Side-chain swaps in an antibody Fv against pseudoazurin

The target is pseudoazurin from Alphaproteobacteria: MLTKLMMTAALALTATLAQAETIEVHMLNKGEAGAMVFEPAFVAAQPGDVIHFIPTDKGHNVEAIEGMVPDGVEGFKSKINAEFELTVDAEGVYGIKCTPHYAMGMVALIQVGAPVNLDEAEAVRQRGKAQARMADLIAQVE

The starting Fv, numbered sequentially along each chain: VH: QVQLVQSGAEVKKPGASVKVSCKAFGYTSIDSTVHWVRQAPGQGLEWVGWIIPYNGKTRYAQKFQGRVTMTRDTSISTAYMELSRLRSDDTAVYYCARYDVENRKGMDSWGQGTMVTVSS VL: DIQMTQSPSSVSASVGDRVTIACQASQYIDNRLNWYQQRPGKAPQLLIYKASNLASGVPSRFSGSGSGTDFTLTINSLQPEDFATYYCQQSYERPLTFGGGTKLEIK

Every structure and binding effect described here is predicted by computer rather than measured.

Does heavy-chain W50H compromise binding relative to the starting design, our first template?

Prediction: Yes, severely. In the template, W50 in CDR-H2 hydrogen-bonds to target D119 and rests against both D119 and E122. With histidine, the antibody cannot be placed reliably on the target. The smaller ring probably cannot supply the same packing surface while reaching the same hydrogen-bond partner. The template keeps W50.

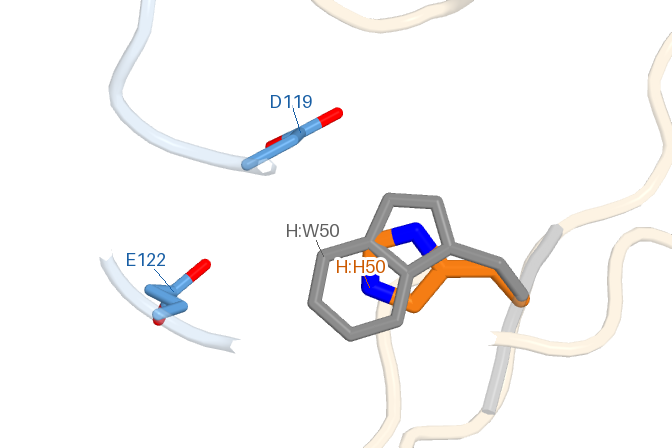
Heavy-chain W50H overlaid on the template's pose, with the old side chain gray, the new one orange, and target D119 and E122 blue. The close-ups each come from a single predicted structure, whose polar contacts are dashed; a bond that most other predictions lack is treated as absent in the text.

Is heavy-chain R104G bad news for binding?

Prediction: Yes, binding suffers badly. This CDR-H3 arginine forms a salt bridge with target D71, hydrogen-bonds to the backbone of G67 and V69 in the same target loop, and lies against E120. Glycine has no side chain to do any of this, and the mutant has no dependable bound model. R104 stays.

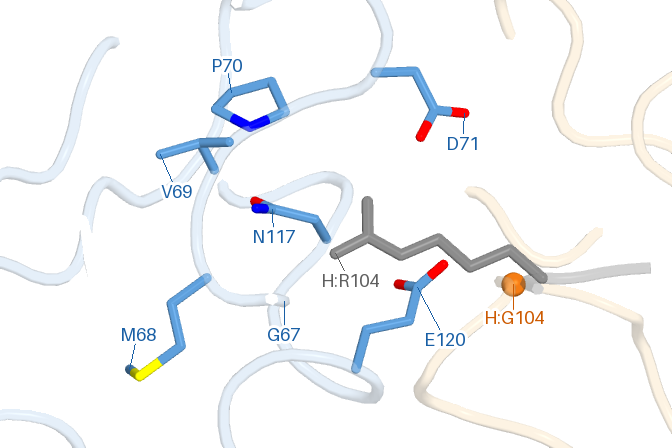
Heavy-chain R104G, with the target's G67 to D71 loop, N117 and E120.

Should I expect light-chain R94P to leave binding intact, or change it?

Prediction: Change it, much for the worse. R94 in CDR-L3 lies along target D119 and pairs its positive charge with D119 and E122. Proline removes that charge and may also bend the loop, though the mutant's placement is too uncertain to separate these effects. The swap is dropped.

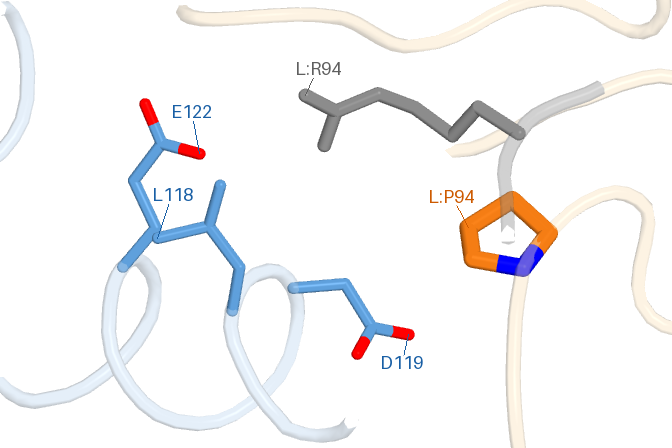
Light-chain R94P, with target L118, D119 and E122.

With light-chain Y92W, does the antibody become less sticky toward the target?

Prediction: Yes, far less sticky. Y92 in CDR-L3 sits against the target's nonpolar loop residues A114 and V116. Tryptophan is also aromatic, yet no convincing complex emerges with it. Its bulkier rings may fit poorly against these small side chains. The template keeps Y92.

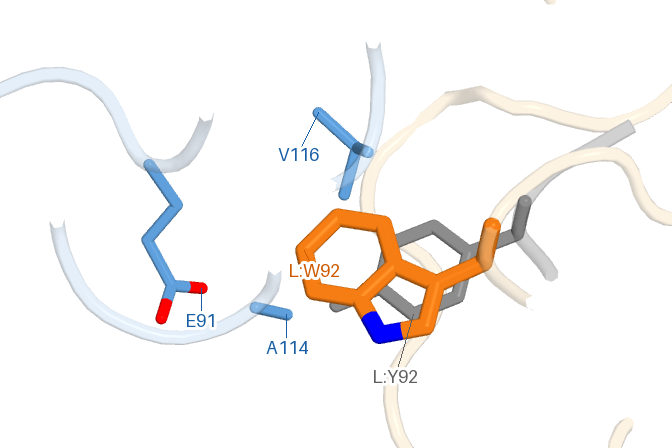
Light-chain Y92W, with target E91, A114 and V116.

Does heavy-chain I52L weaken binding relative to the template?

Prediction: Yes, greatly. I52 in CDR-H2 nestles against E122 and A123 on a target helix. Leucine has the same size and a similarly oily character, but leaves the binding arrangement unresolved. Because it branches farther from the backbone, the likely lesson is that shape matters here as well as hydrophobicity. I52 remains.

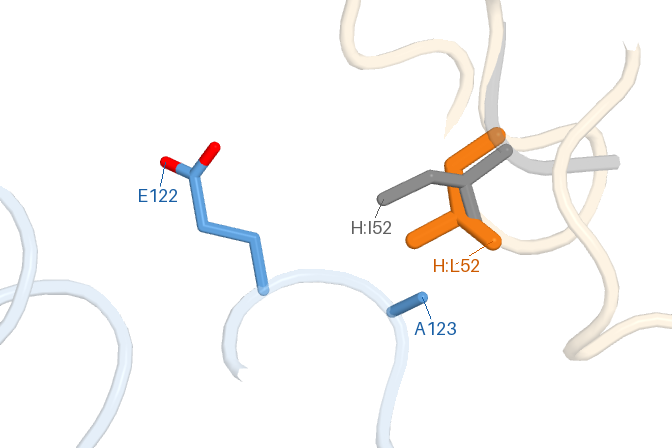
Heavy-chain I52L, with target E122 and A123.

Frankly, is heavy-chain I52T bad news for binding?

Prediction: Yes, binding falls sharply. Threonine branches where isoleucine does, but is shorter and brings a hydroxyl to the spot that meets target E122 and A123. Again there is no trustworthy bound model. Together with the leucine mutant, this suggests that the position needs both isoleucine's shape and its nonpolar bulk. The template is unchanged.

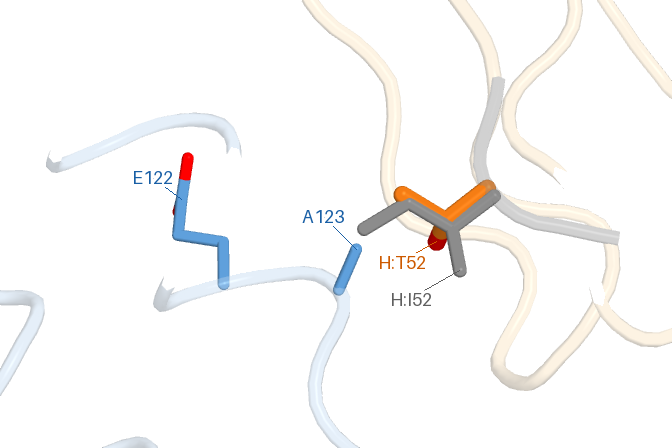
Heavy-chain I52T overlaid on the template's pose, with target E122 and A123.

Should I expect heavy-chain Y54W to preserve binding, or alter it?

Prediction: Alter it, for the better. Y54 in CDR-H2 covers target A123, V124 and R125 and hydrogen-bonds to the V124 backbone. Tryptophan keeps that packing, bonds to the A123 backbone instead, and extends to target Q131. A broader ring that can still donate a hydrogen bond seems to suit this stretch, where helix gives way to loop. This mutant becomes the template.

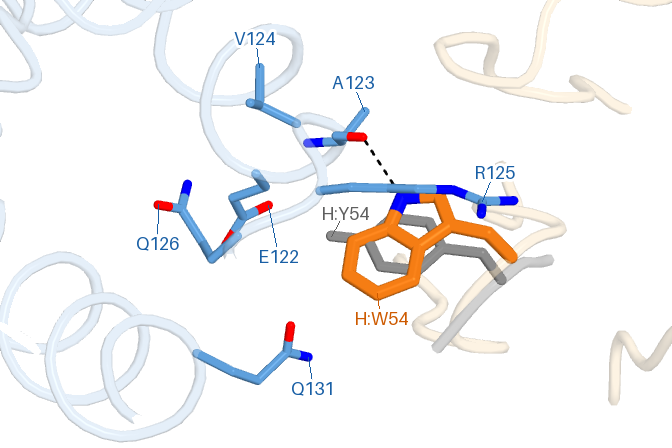
Heavy-chain Y54W, with target E122 through Q126 and Q131.

With heavy-chain W54Q, does the antibody lose some of its grip on the target?

Prediction: Yes, a great deal of it. The swap removes the ring that spans target A123, V124, R125 and Q131, and the complex can no longer be modelled with confidence. Glutamine can donate a hydrogen bond, as tyrosine and tryptophan do, so the missing ingredient is probably their flat aromatic surface. W54 stays.

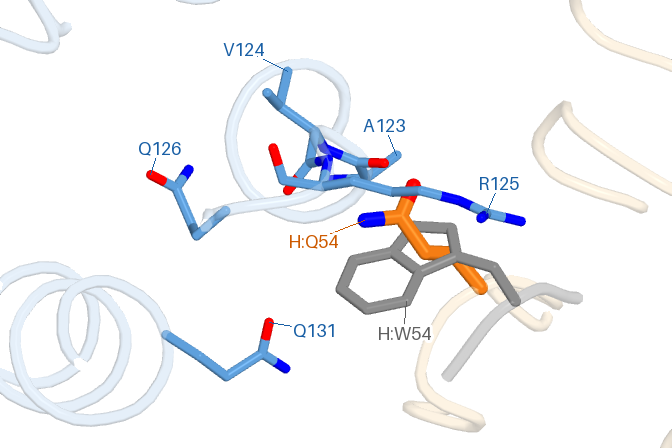
Heavy-chain W54Q overlaid on the template's pose, with target A123 through Q126 and Q131.

Does heavy-chain I30T compromise binding compared with the template?

Prediction: No, it is an improvement. I30 in CDR-H1 leans on target R125, whereas threonine makes no lasting target contact in this mutant. Heavy-chain W54 also loses its contact with target Q131, so the contacts do not explain the gain. A small polar residue may simply be more comfortable near a charged arginine. The template now carries heavy-chain I30T+Y54W.

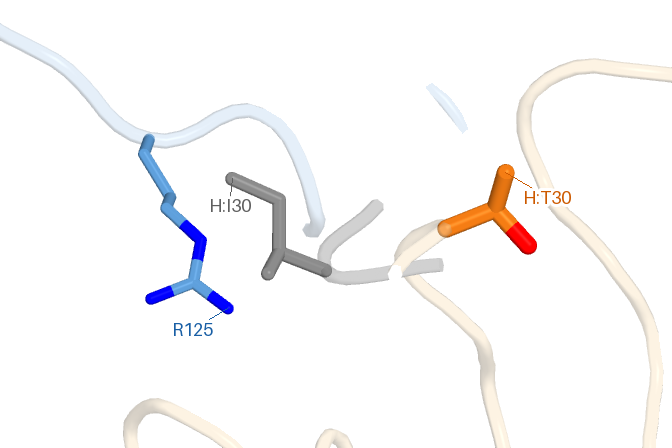
Heavy-chain I30T, with target R125.

Does heavy-chain Y99T spell trouble for binding?

Prediction: Yes, binding suffers heavily. Y99 in CDR-H3 presses against target E120 and hydrogen-bonds to it. Threonine has a hydroxyl too, but is probably too short to reach the glutamate, and it has no ring to lay against it. The mutant finds no well-defined position on the target, and Y99 is retained.

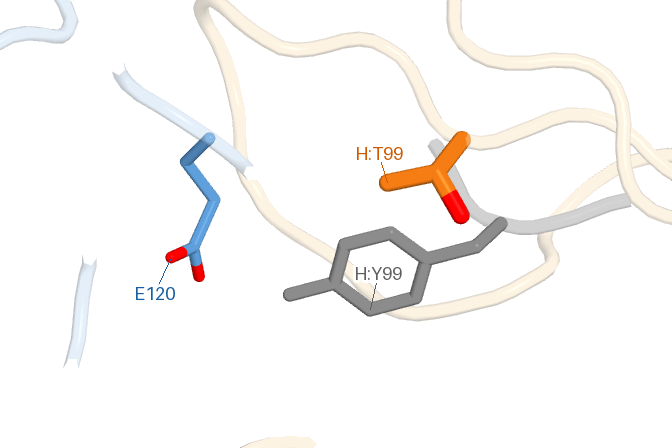
Heavy-chain Y99T, with target E120.

Should I expect binding to hold steady with heavy-chain R59G, or shift?

Prediction: Shift, and far for the worse. R59 in CDR-H2 forms a salt bridge with target E122, while glycine makes no persistent contact. Elsewhere, heavy-chain W50 loses its hydrogen bond to target D119, heavy-chain W54 trades packing on target A123 for Q131, and light-chain R32 no longer rests on target V116. Heavy-chain E102 also comes close to the like-charged target E66. The salt bridge may therefore help seat the whole antibody. R59 stays.

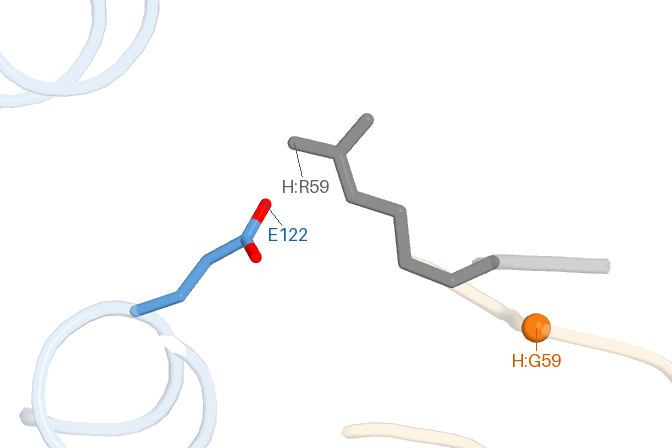
Heavy-chain R59G, with target E122.

With heavy-chain R104G, now made on the I30T+Y54W template, does the antibody become less sticky?

Prediction: Yes, much less sticky. In this template the arginine still holds target D71, E120 and the backbone of G67 and V69, and removing it again leaves no credible complex. The swaps in the other heavy-chain loops apparently cannot make up for this anchor. The template keeps R104.

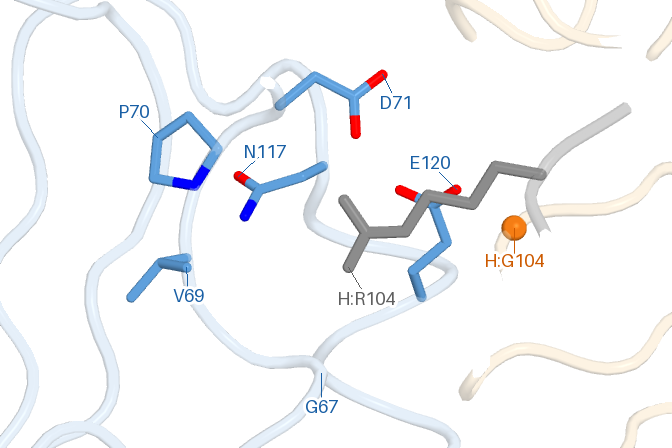
Heavy-chain R104G, with target G67, V69, P70, D71, N117 and E120.

Does heavy-chain Y99H impair binding relative to the template?

Prediction: Yes, it impairs it. Histidine only grazes target E120, where tyrosine both packs and hydrogen-bonds. Light-chain Y92 loses its hydrogen bond to target E91 and its packing on A114, and heavy-chain E102 approaches target E66. New contacts, from heavy-chain D31 to the target R125 backbone and from heavy-chain W54 to target Q131, do not compensate. The setback is milder than with threonine, suggesting that a ring recovers part of tyrosine's role. Y99 remains.

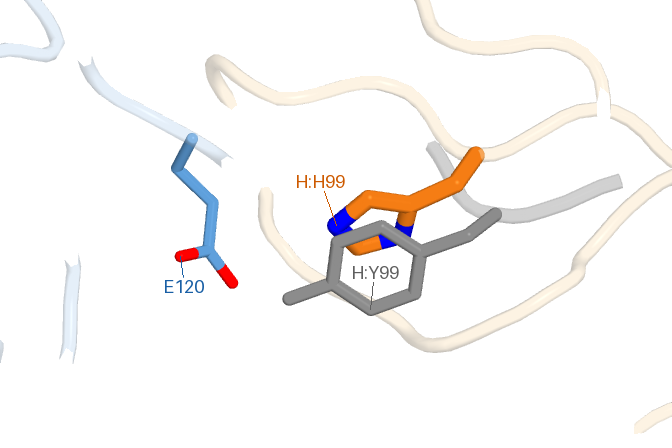
Heavy-chain Y99H, with target E120.

Plainly put, is heavy-chain E102H bad news for binding?

Prediction: No, good news: binding rises. E102 in CDR-H3 has no stable partner on the target, whereas histidine settles against target E66. Replacing a negative side chain with a mostly neutral ring plausibly removes repulsion while adding packing. Meanwhile, heavy-chain D31 exchanges its salt bridge with target R125 for a hydrogen bond to that residue's backbone and packing on V124. Heavy-chain W54 regains target Q131, and light-chain Y92 lets go of target E91 and A114. This mutant becomes the template.

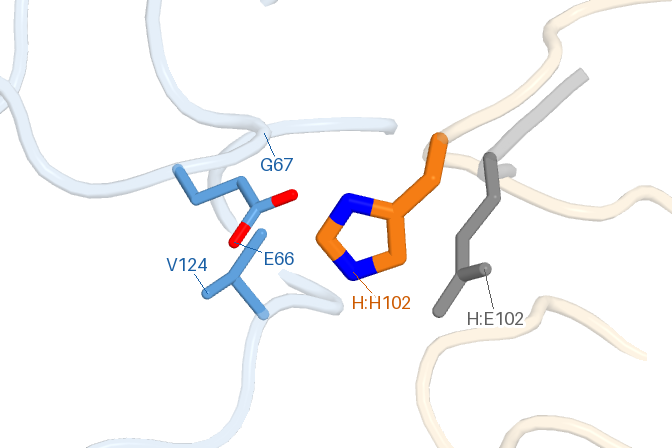
Heavy-chain E102H, with target E66, G67 and V124.

Should I expect light-chain R32G to leave binding as it is, or change it?

Prediction: Change it, for the worse. R32 in CDR-L1 forms a salt bridge with target E120, lies against V116 and hydrogen-bonds to the V116 backbone. Glycine keeps none of these contacts, which likely accounts for the loss. The swap is dropped.

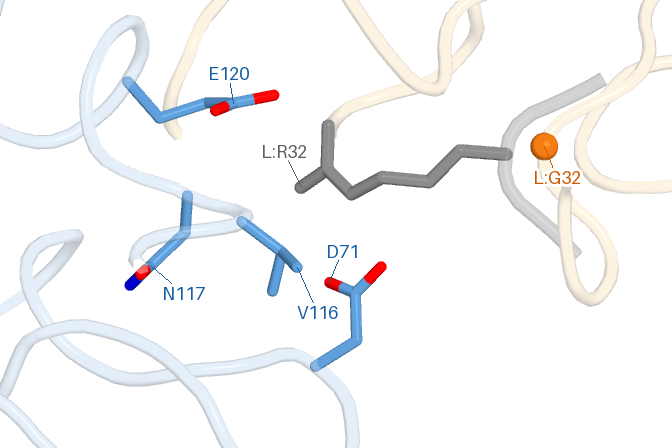
Light-chain R32G, with target D71, V116, N117 and E120.

The best design overall carries heavy-chain I30T+Y54W+E102H, with the light chain unchanged. It is predicted to bind far better than the starting design, and its interface is modelled with confidence.

Its sequence is: VH: QVQLVQSGAEVKKPGASVKVSCKAFGYTSTDSTVHWVRQAPGQGLEWVGWIIPWNGKTRYAQKFQGRVTMTRDTSISTAYMELSRLRSDDTAVYYCARYDVHNRKGMDSWGQGTMVTVSS VL: DIQMTQSPSSVSASVGDRVTIACQASQYIDNRLNWYQQRPGKAPQLLIYKASNLASGVPSRFSGSGSGTDFTLTINSLQPEDFATYYCQQSYERPLTFGGGTKLEIK

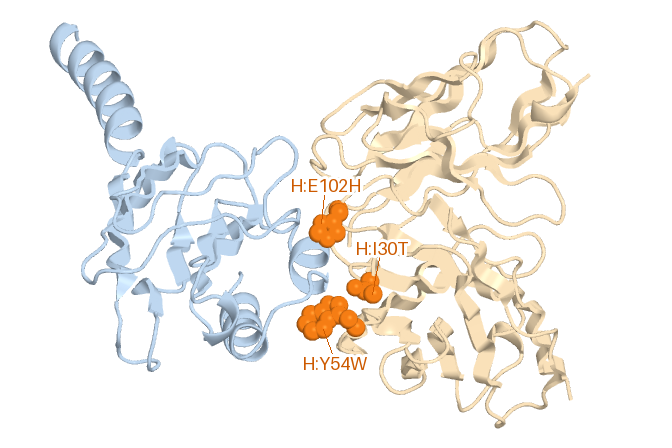
The whole final complex, with the target pale blue, the antibody pale orange, and the side chains that differ from the start as orange spheres.

What does this target want from a binder? The predictions favor positive charge facing its acidic surface. In the final model, heavy-chain R104 pairs with target D71, heavy-chain R59 with target E122, light-chain R94 with target D119, and light-chain R32 with target E120. Arginine seems especially apt where it can also hydrogen-bond to the backbone of a target loop.

Around those charges, the predictions favor closely fitted rings and nonpolar side chains. On the heavy chain, that means tryptophan at 50 against target D119, tyrosine at 99 against target E120, isoleucine at 52 against target E122 and A123, and tryptophan at 54 along target A123 to R125. On the light chain, it means tyrosine at 92 against target V116. They also prefer histidine to glutamate at heavy-chain 102, and threonine to isoleucine at heavy-chain 30, where the final model shows a hydrogen bond to target R125.

The predictions argue against stripping out the interface arginines, placing an acid beside target E66, or shrinking the aromatic side chains at heavy-chain 50, 54 and 99. They also warn against assuming that a similar residue will do, since even heavy-chain I52L and light-chain Y92W are expected to weaken binding greatly.